# Mutating a minibinder against a LuxR family regulator

The target is a LuxR family transcriptional regulator from Streptomycetaceae.

Target sequence: MASPGKPLRLLIADDHTLFREGVTEILTAGGGMEVVGEARNGQEARDKAAELLPDVVVLDVEMPGQGARTTIPQLCRVSPRSRIVVLTMHDDVVLARELLGLGAGAYLVKGSTRHELVAAIHSVVVDRGPGHVILSVSQQGLDRVEQSSGNLLSVREREVLALTAQALSNSQIARRLSIAEGTVKRHLRNIYGKLGAVSRLDAVNKAVSASLVPPSQHNDEA

Starting minibinder: HNRTDAEKAWALKLLENLLQDILDGLKADDAAASKSAIEEFEELYAEILNDFKDDSDEDLKMQFGEYLWLFELLKEVYQDRMARRQ

Computed backbone of the complex, before any changes:
Amino acid sequence: MASPGKPLRLLIADDHTLFREGVTEILTAGGGMEVVGEARNGQEARDKAAELLPDVVVLDVEMPGQGARTTIPQLCRVSPRSRIVVLTMHDDVVLARELLGLGAGAYLVKGSTRHELVAAIHSVVVDRGPGHVILSVSQQGLDRVEQSSGNLLSVREREVLALTAQALSNSQIARRLSIAEGTVKRHLRNIYGKLGAVSRLDAVNKAVSASLVPPSQHNDEA
Amino acid sequence: HNRTDAEKAWALKLLENLLQDILDGLKADDAAASKSAIEEFEELYAEILNDFKDDSDEDLKMQFGEYLWLFELLKEVYQDRMARRQ
């Protein structure tokens, strides 16, 4: 634990140089924090955490290579006194709970104010108890979780599912929605998980049964 | 109307360059350069949002949002410095 009069030692892990430099400026502007290292991927973050033994690692989820699910436990092993603050564009309470469960001390969406970010960093260093974690998500993230809990699918997921129910291929769905085919595949994986579906047909049948899509058009010219 | 990949790349690069100008001004502790870059970002970001308002590319809109988020935080740093310099 850093003493109250000494600057916190930070490792910033983000693959985008502009964001690493920007976050560095933001966090060091008020004093009390210094950046002692930078990392462009999870493996580099692990290696530098072991070398530098920072007080806090600020970790972006979207870095290339191994994901946050692998990187967080590795950081906990190689630098067990380092606290981990996840900072990401992903406004996803389910992901946040998972990453906090793996050992992150805080999860903040890139929509948080500077004050919230600075406060979270100070708080994770002071309060190291297993039941004390910090979760900061946008209202949109909370709304999606509520929608998922009472009505599992997001708006985009319902759109993908509706087109799937019309027997469109992933490529056809991608073209219709103007998104990448890989993005369609990701949505479908999430849909299957949320519906408990074991196949594409099973997902369609469950969607119709739950009134998530119109029931009556299965043999149309599609 | 959906914009071309070239138009999207141009807009993202412009926003990135504007953010870099703000960051460089802050690193140099150059209040005039920082203020000028902040004002330019505000003007051109609004123009870009209008140019792309009918585009359905969700990944692009997320990237615009990420750049706006960084802009807002850098602007806060600038504003805090100006308040302390009073």
């Amino acid at each position: 634990m850093a003493s109250p009069g000494k600057p916190l030692r930070l490792l910033i892990a983000d693959d985008h140089t502009l964001f690493r430099e920007g976050v560095t400026e933001i966090l060091t502007a008020g004093g009390g924090m210094e950046v002692v290292g930078e990392a462009r991927n999870g493996q580099e973050a692990r290696d530098k955490a072991a070398e530098l033994l920072p007080d806090v690692v600020v970790l972006d989820v979207e870095m290339p290579g191994q994901g946050a699910r692998t990187t967080i436990p590795q950081l906990c092993r190689v630098s067990p006194r380092s606290r981990i603050v996840v900072l990401t564009m992903h406004d996803d309470v389910v992901l946040a709970r998972e990453l906090l469960g793996l050992g992150a001390g805080a999860y903040l969406v890139k929509g948080s104010t500077r004050h919230e970010l600075v406060a979270a960093i100070h708080s994770v260093v002071v309060d190291r108890g297993p039941g004390h974690v910090i979760l900061s998500v946008s209202q949109q993230g909370l709304d999606r979780v509520e929608q998922s809990s009472g009505n599992l699918l997001s708006v985009r997921e319902r759109e993908v599912l509706a087109l799937t129910a019309q027997a469109l291929s992933n490529s056809q769905i991608a073209r219709r929605l103007s998104i990448a085919e890989g993005t369609v595949k990701r949505h479908l994986r999430n849909i299957y998980g949320k519906l408990g579906a074991v196949s594409r047909l099973d997902a369609v049948n469950k969607a119709v049964s739950a009134s998530l899509v119109p029931p009556s058009q299965h043999n149309d010219e599609a | 109307h959906n914009r071309t990949d070239a138009e999207k790349a141009w807009a993202l690069k412009l926003l990135e360059n504007l953010l870099q100008d703000i960051l460089d001004g802050l690193k140099a502790d150059d209040a005039a350069a920082s203020k000028s870059a902040i004002e330019e970002f505000e003007e051109l970001y609004a123009e870009i949002l209008n140019d792309f308002k009918d585009d359905s590319d969700e990944d692009l809109k997320m990237q615009f949002g990420e750049y706006l988020w960084l802009f807002e935080l850098l602007k806060e740093v600038y504003q805090d410095r100006m308040a302390r310099r009073q």

Every structure and binding outcome here is computed, not measured.

## Trial 1: D5P

D5P vs. the template (the best design so far, initially the start): equivalent in predicted binding. Neither aspartate nor proline makes steady target contact from this spot in binder helix 1. The pose shifts, but the template stays.

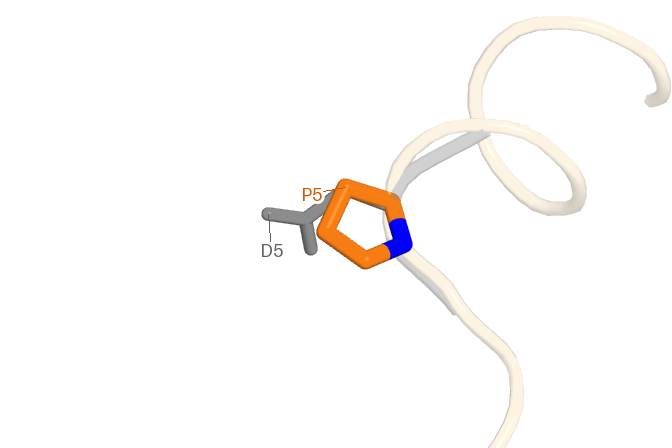
D5P, with the old binder laid onto the new pose: old side chain gray, new one orange, and target residues (none close enough here) blue. Dashes in these pictures mark polar contacts in a single prediction; the text follows the consensus of the predictions, so the two can differ.

## Trial 2: L23V and E76R

In the L23V/E76R variant, predicted recognition of the target is far poorer than in the template. Binder Leu23, in helix 1, normally rests against the target's helical Glu21, Gly22 and Glu25, while binder Glu76, in helix 3, grazes target Thr113 and Arg114. The variant cannot be placed reliably. Valine may be too short, or arginine may repel target Arg114.

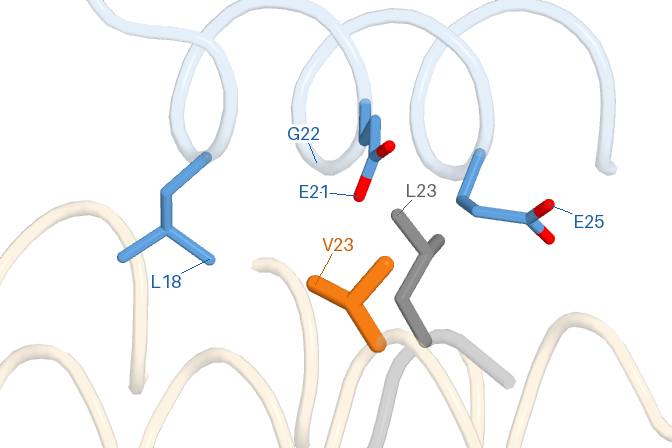
L23V beside target Leu18, Glu21, Gly22 and Glu25.

## Trial 3: L73G

Of the two, the template and the L73G variant, the better predicted binder is the variant. Leu73, in binder helix 3, presses against target Ile26, Thr113 and Arg114, whereas glycine only brushes Ile26 and Arg114. The pose shifts, bringing binder Trp69 onto target Val23 and binder Leu74 onto target Glu25. Removing the side chain probably lets the helix settle more snugly. L73G is carried forward.

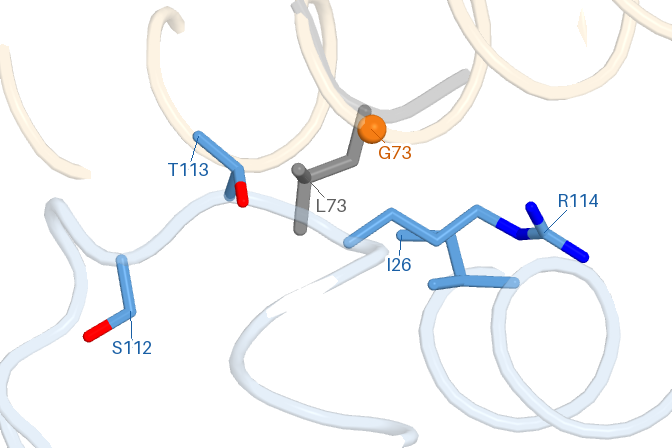
L73G with target Ile26, Ser112, Thr113 and Arg114.

## Trial 4: E40N

E40N vs. the template: far stronger predicted binding. Position 40, in binder helix 2, has no lasting target contact before or after. Elsewhere, binder Glu76 gains a hydrogen bond to the backbone of target Arg114, but the contacts do not account for so large a gain. E40N joins the template.

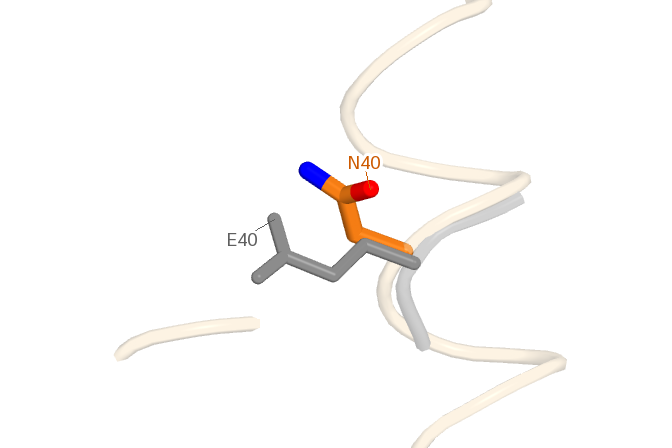
E40N, with no target residue close enough to draw.

## Trial 5: E16D and L19A

In the E16D/L19A variant, modelled recognition is about equal to the template's. In binder helix 1, the shorter Asp16 keeps the hydrogen bond to target His16 but leaves target Leu18. Binder Ala19 still touches that leucine, now joined by binder Gln20, which may compensate. Binder Glu76 loses its hydrogen bond to target Arg114. Neither mutation is kept.

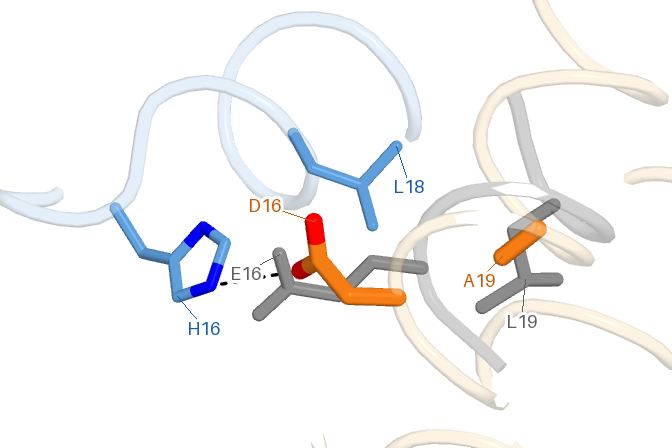
E16D and L19A with target His16 and Leu18.

## Trial 6: E76H

Between the template and the E76H variant, the template is expected to bind better. Binder Glu76 lies against target Arg114 and hydrogen-bonds to its backbone. Histidine instead touches and hydrogen-bonds to target His115, in a shifted pose. The new partner seems a poor substitute for the arginine, and the mutation is dropped.

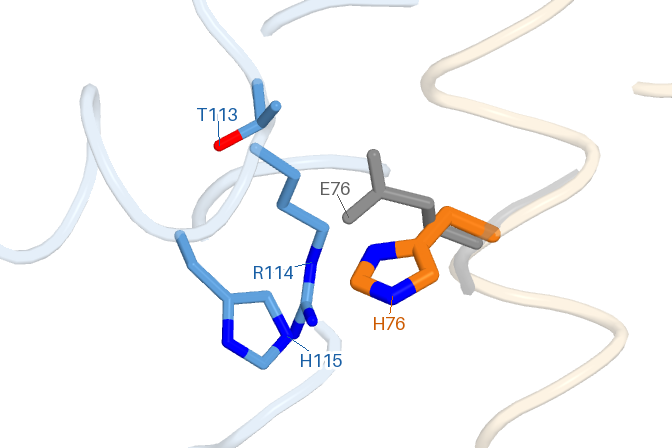
E76H with target Thr113, Arg114 and His115.

## Trial 7: L23V, E66R, L74I and V77T

These four mutations vs. the template: far weaker predicted binding. No dependable pose emerges, and all are discarded. In the template, helix 3's Glu66 sits against target Phe19 and Met89 and forms a salt bridge with target Lys110. Arginine would forfeit that bridge, even if it suited the nearby target Asp60.

The other mutations put beta-branched side chains, often awkward in helices, where the binder meets target Glu21, Gly22, Glu25 and Ala29. Any of the four could contribute.

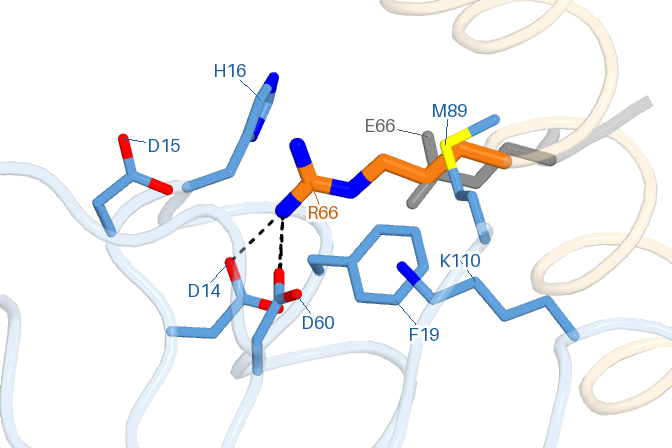
E66R among target residues including Phe19, Asp60, Met89 and Lys110.

## Trial 8: M62F, W69H, G73Q and R81Y

In this variant, computed recognition is far poorer than in the template, which stays. Binder Trp69 normally nestles among target Val23, Leu87, Lys110 and Gly111 and hydrogen-bonds to the backbone of target Ser112. Binder Met62 touches target Met89, and binder Arg81 forms a salt bridge with target Glu25.

The variant has no trustworthy pose. Histidine may underfill the tryptophan's site, glutamine restores bulk at 73, and tyrosine removes a charge, but their effects and phenylalanine's cannot be separated.

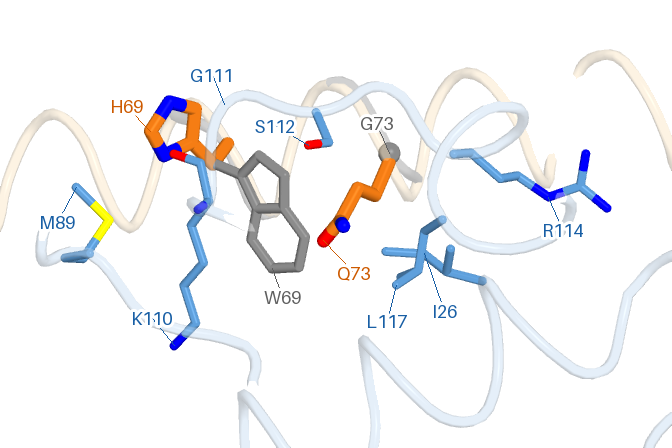
W69H and G73Q laid onto the earlier pose, with target residues including Ile26, Lys110, Ser112 and Arg114.

## Trial 9: M62I

Of the template and the M62I variant, neither is predicted to be the better binder. Isoleucine meets target Met89 from binder helix 3 just as methionine does, suggesting that either hydrophobic side chain serves. The template keeps Met62.

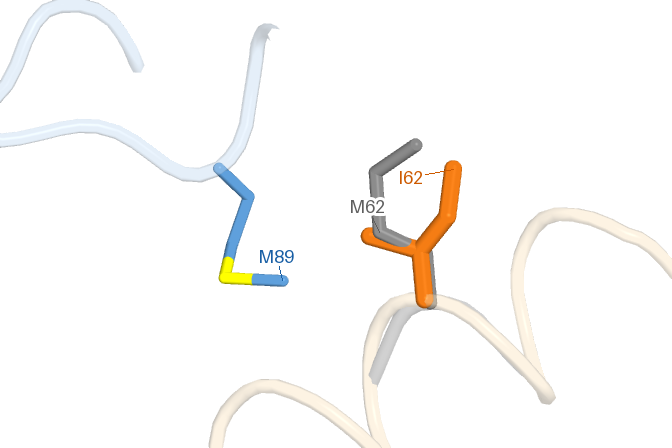
M62I beside target Met89.

## Trial 10: L23H

L23H vs. the template: far weaker modelled binding. Binder Leu23 spans target Glu21, Gly22 and Glu25, but histidine retains only Glu21, and binder Lys27 loses its salt bridge to that residue. A glycine leaves a shallow hollow on a helix, and leucine probably fits the one at target Gly22 better than a flat, polar ring does. Leucine stays.

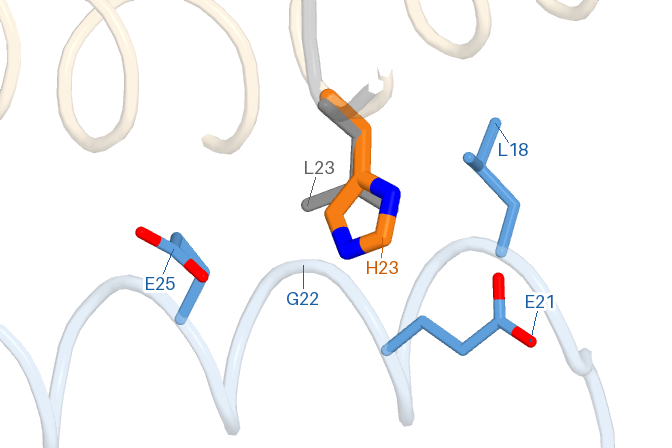
L23H with target Leu18, Glu21, Gly22 and Glu25.

## Trial 11: L19E, L70Q, V77L and R81K

With these four mutations, predicted recognition is poorer than in the template. Beforehand, binder Leu19 touches target Leu18, and binder Leu70 covers target Leu18, Phe19 and Gly22. Binder Val77 and Arg81 meet target Ala29 and Glu25, respectively.

The variant adopts a different pose in which none of the four makes steady contact. Polar replacements at 19 and 70 plausibly suit the hydrophobic patch badly, though neither is tested alone. Nothing is kept.

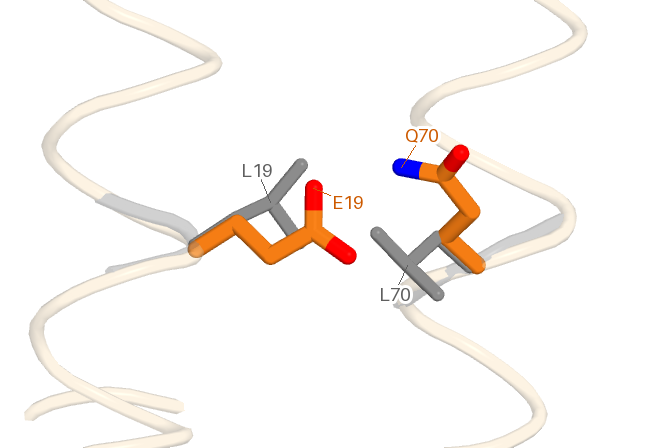
L70Q and L19E, with the old binder laid onto the new pose and no target residue close enough to draw.

## Trial 12: L23F and L70E

Of the template and the L23F/L70E variant, the better predicted binder is the template, by far. Both binder leucines lie against the target helix around Gly22, while their replacements hold no steady contact in the variant's different pose. Phenylalanine may be too bulky, and burying glutamate beside target Leu18 and Phe19 is probably costly. Both leucines remain.

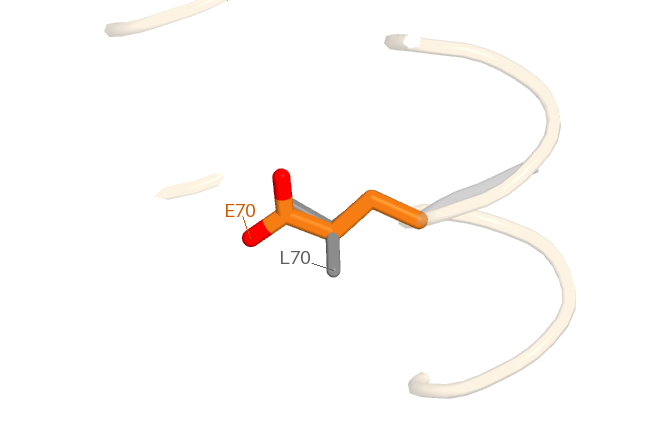
L70E, with the old binder laid onto the new pose and no target residue within drawing range.

## Trial 13: D5P and I22V

D5P/I22V vs. the template: stronger predicted binding. Neither position in binder helix 1 steadily touches the target before or after, and binder Glu76 loses its hydrogen bond to target Arg114, so the contacts offer no explanation. D5P alone is about neutral in trial 1, but that is on another template, so the credit remains unassigned. Both mutations are carried forward.

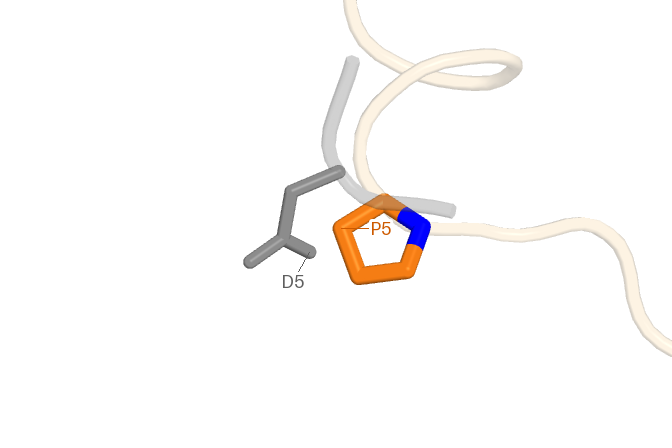
D5P, with no target residue near enough to show.

## Trial 14: L23H and L26E

In the L23H/L26E variant, expected recognition is far poorer than in the template. Binder His23 touches target Leu18 and Glu21 but gives up Gly22 and Glu25. At binder position 26, a leucine resting on target Glu25 becomes a negative charge beside it, probably adding repulsion. Binder Lys27 again loses its salt bridge, and binder Glu16 leaves target Leu18. The template is unchanged.

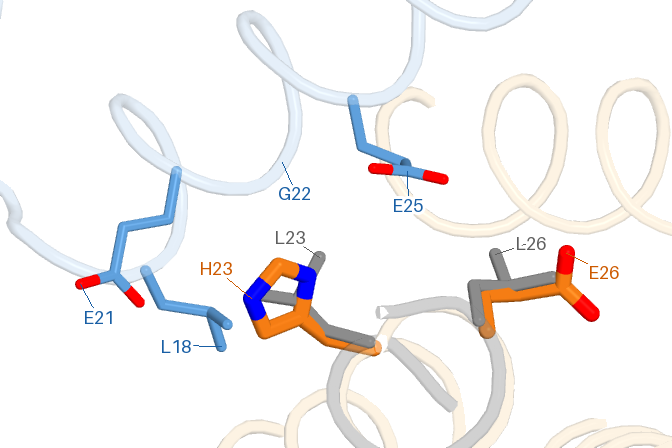
L23H and L26E with target Leu18, Glu21, Gly22 and Glu25.

## Trial 15: L19A, K61H, E76N and R84A

Between the template and this variant, the better modelled binder is the variant. Binder Asn76 keeps glutamate's contact with target Arg114 and adds a hydrogen bond, and binder Val77 now reaches that arginine too. Binder Ala19 only skims target Leu18, but binder Gln20 and Tyr67 close in on it.

Binder position 61 has no steady contact either way, and R84A removes a glancing touch on target Ala29 and Gly30. The new contacts may explain the gain, though no single mutation can claim it. All four enter the template.

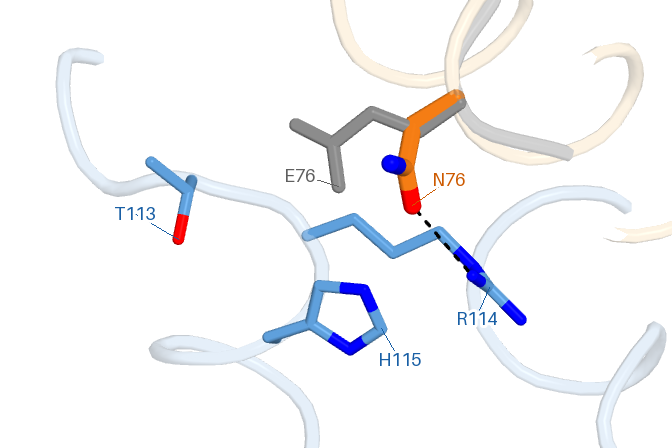
E76N with target Thr113, Arg114 and His115.

## Trial 16: L74D

L74D vs. the template: far weaker computed binding. Leu74, in binder helix 3, fits against target Gly22, Glu25 and Ile26, and the variant finds no convincing pose. Aspartate likely both sacrifices hydrophobic contact and repels target Glu25. It is not kept.

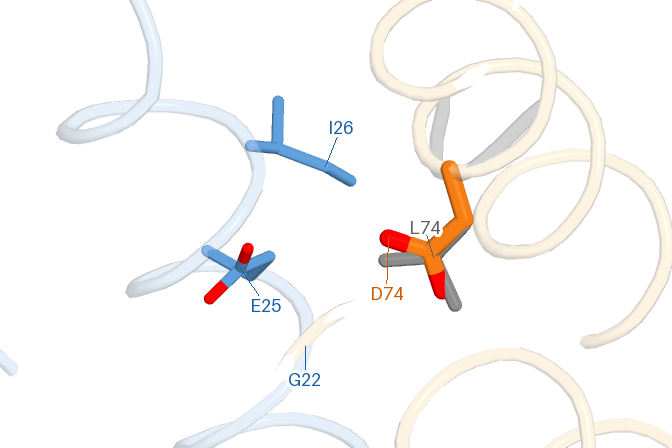
L74D laid onto the earlier pose, with target Gly22, Glu25 and Ile26.

## The final design

The best design is the trial 15 variant, predicted to bind far better than the start, with a confidently modelled interface. It carries D5P, L19A, I22V, E40N, K61H, L73G, E76N and R84A.

Final sequence: HNRTPAEKAWALKLLENLAQDVLDGLKADDAAASKSAIENFEELYAEILNDFKDDSDEDLHMQFGEYLWLFEGLKNVYQDRMAARQ

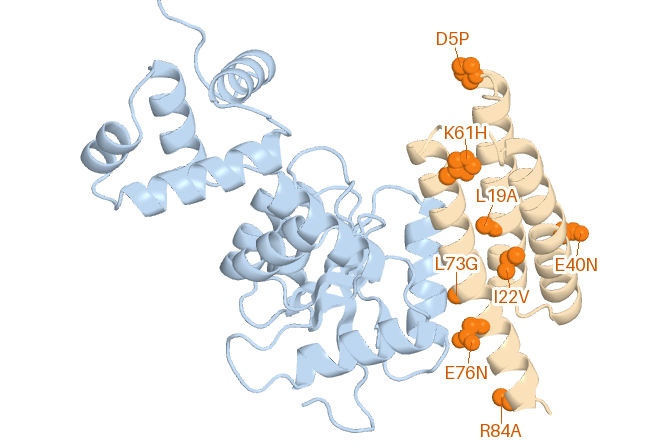
The final complex, with the target pale blue, the binder pale orange and side chains that differ from the start as orange spheres.

## What this target wants

The predictions favor leucines at binder positions 23, 70 and 74, covering the target helix from Leu18 to Ile26. Single mutations support this at 23 and 74, while the evidence at 70 comes from combinations. The best models also keep a large aromatic, binder Trp69, against the target's Lys110 to Ser112 loop. Salt bridges surround this core, joining binder Lys27, Glu66, Asp80 and Arg81 to target Glu21, Lys110, Arg114 and Glu25, respectively.

On the binder, the models prefer glycine to leucine at 73, and a polar residue at 76 that stays with target Arg114. They accept methionine or isoleucine at 62 and alanine at 19, and favor Asn40 although it lies off the interface. They argue against histidine at 23 or 76, polar side chains in place of the core leucines, and negative charge next to target Glu25.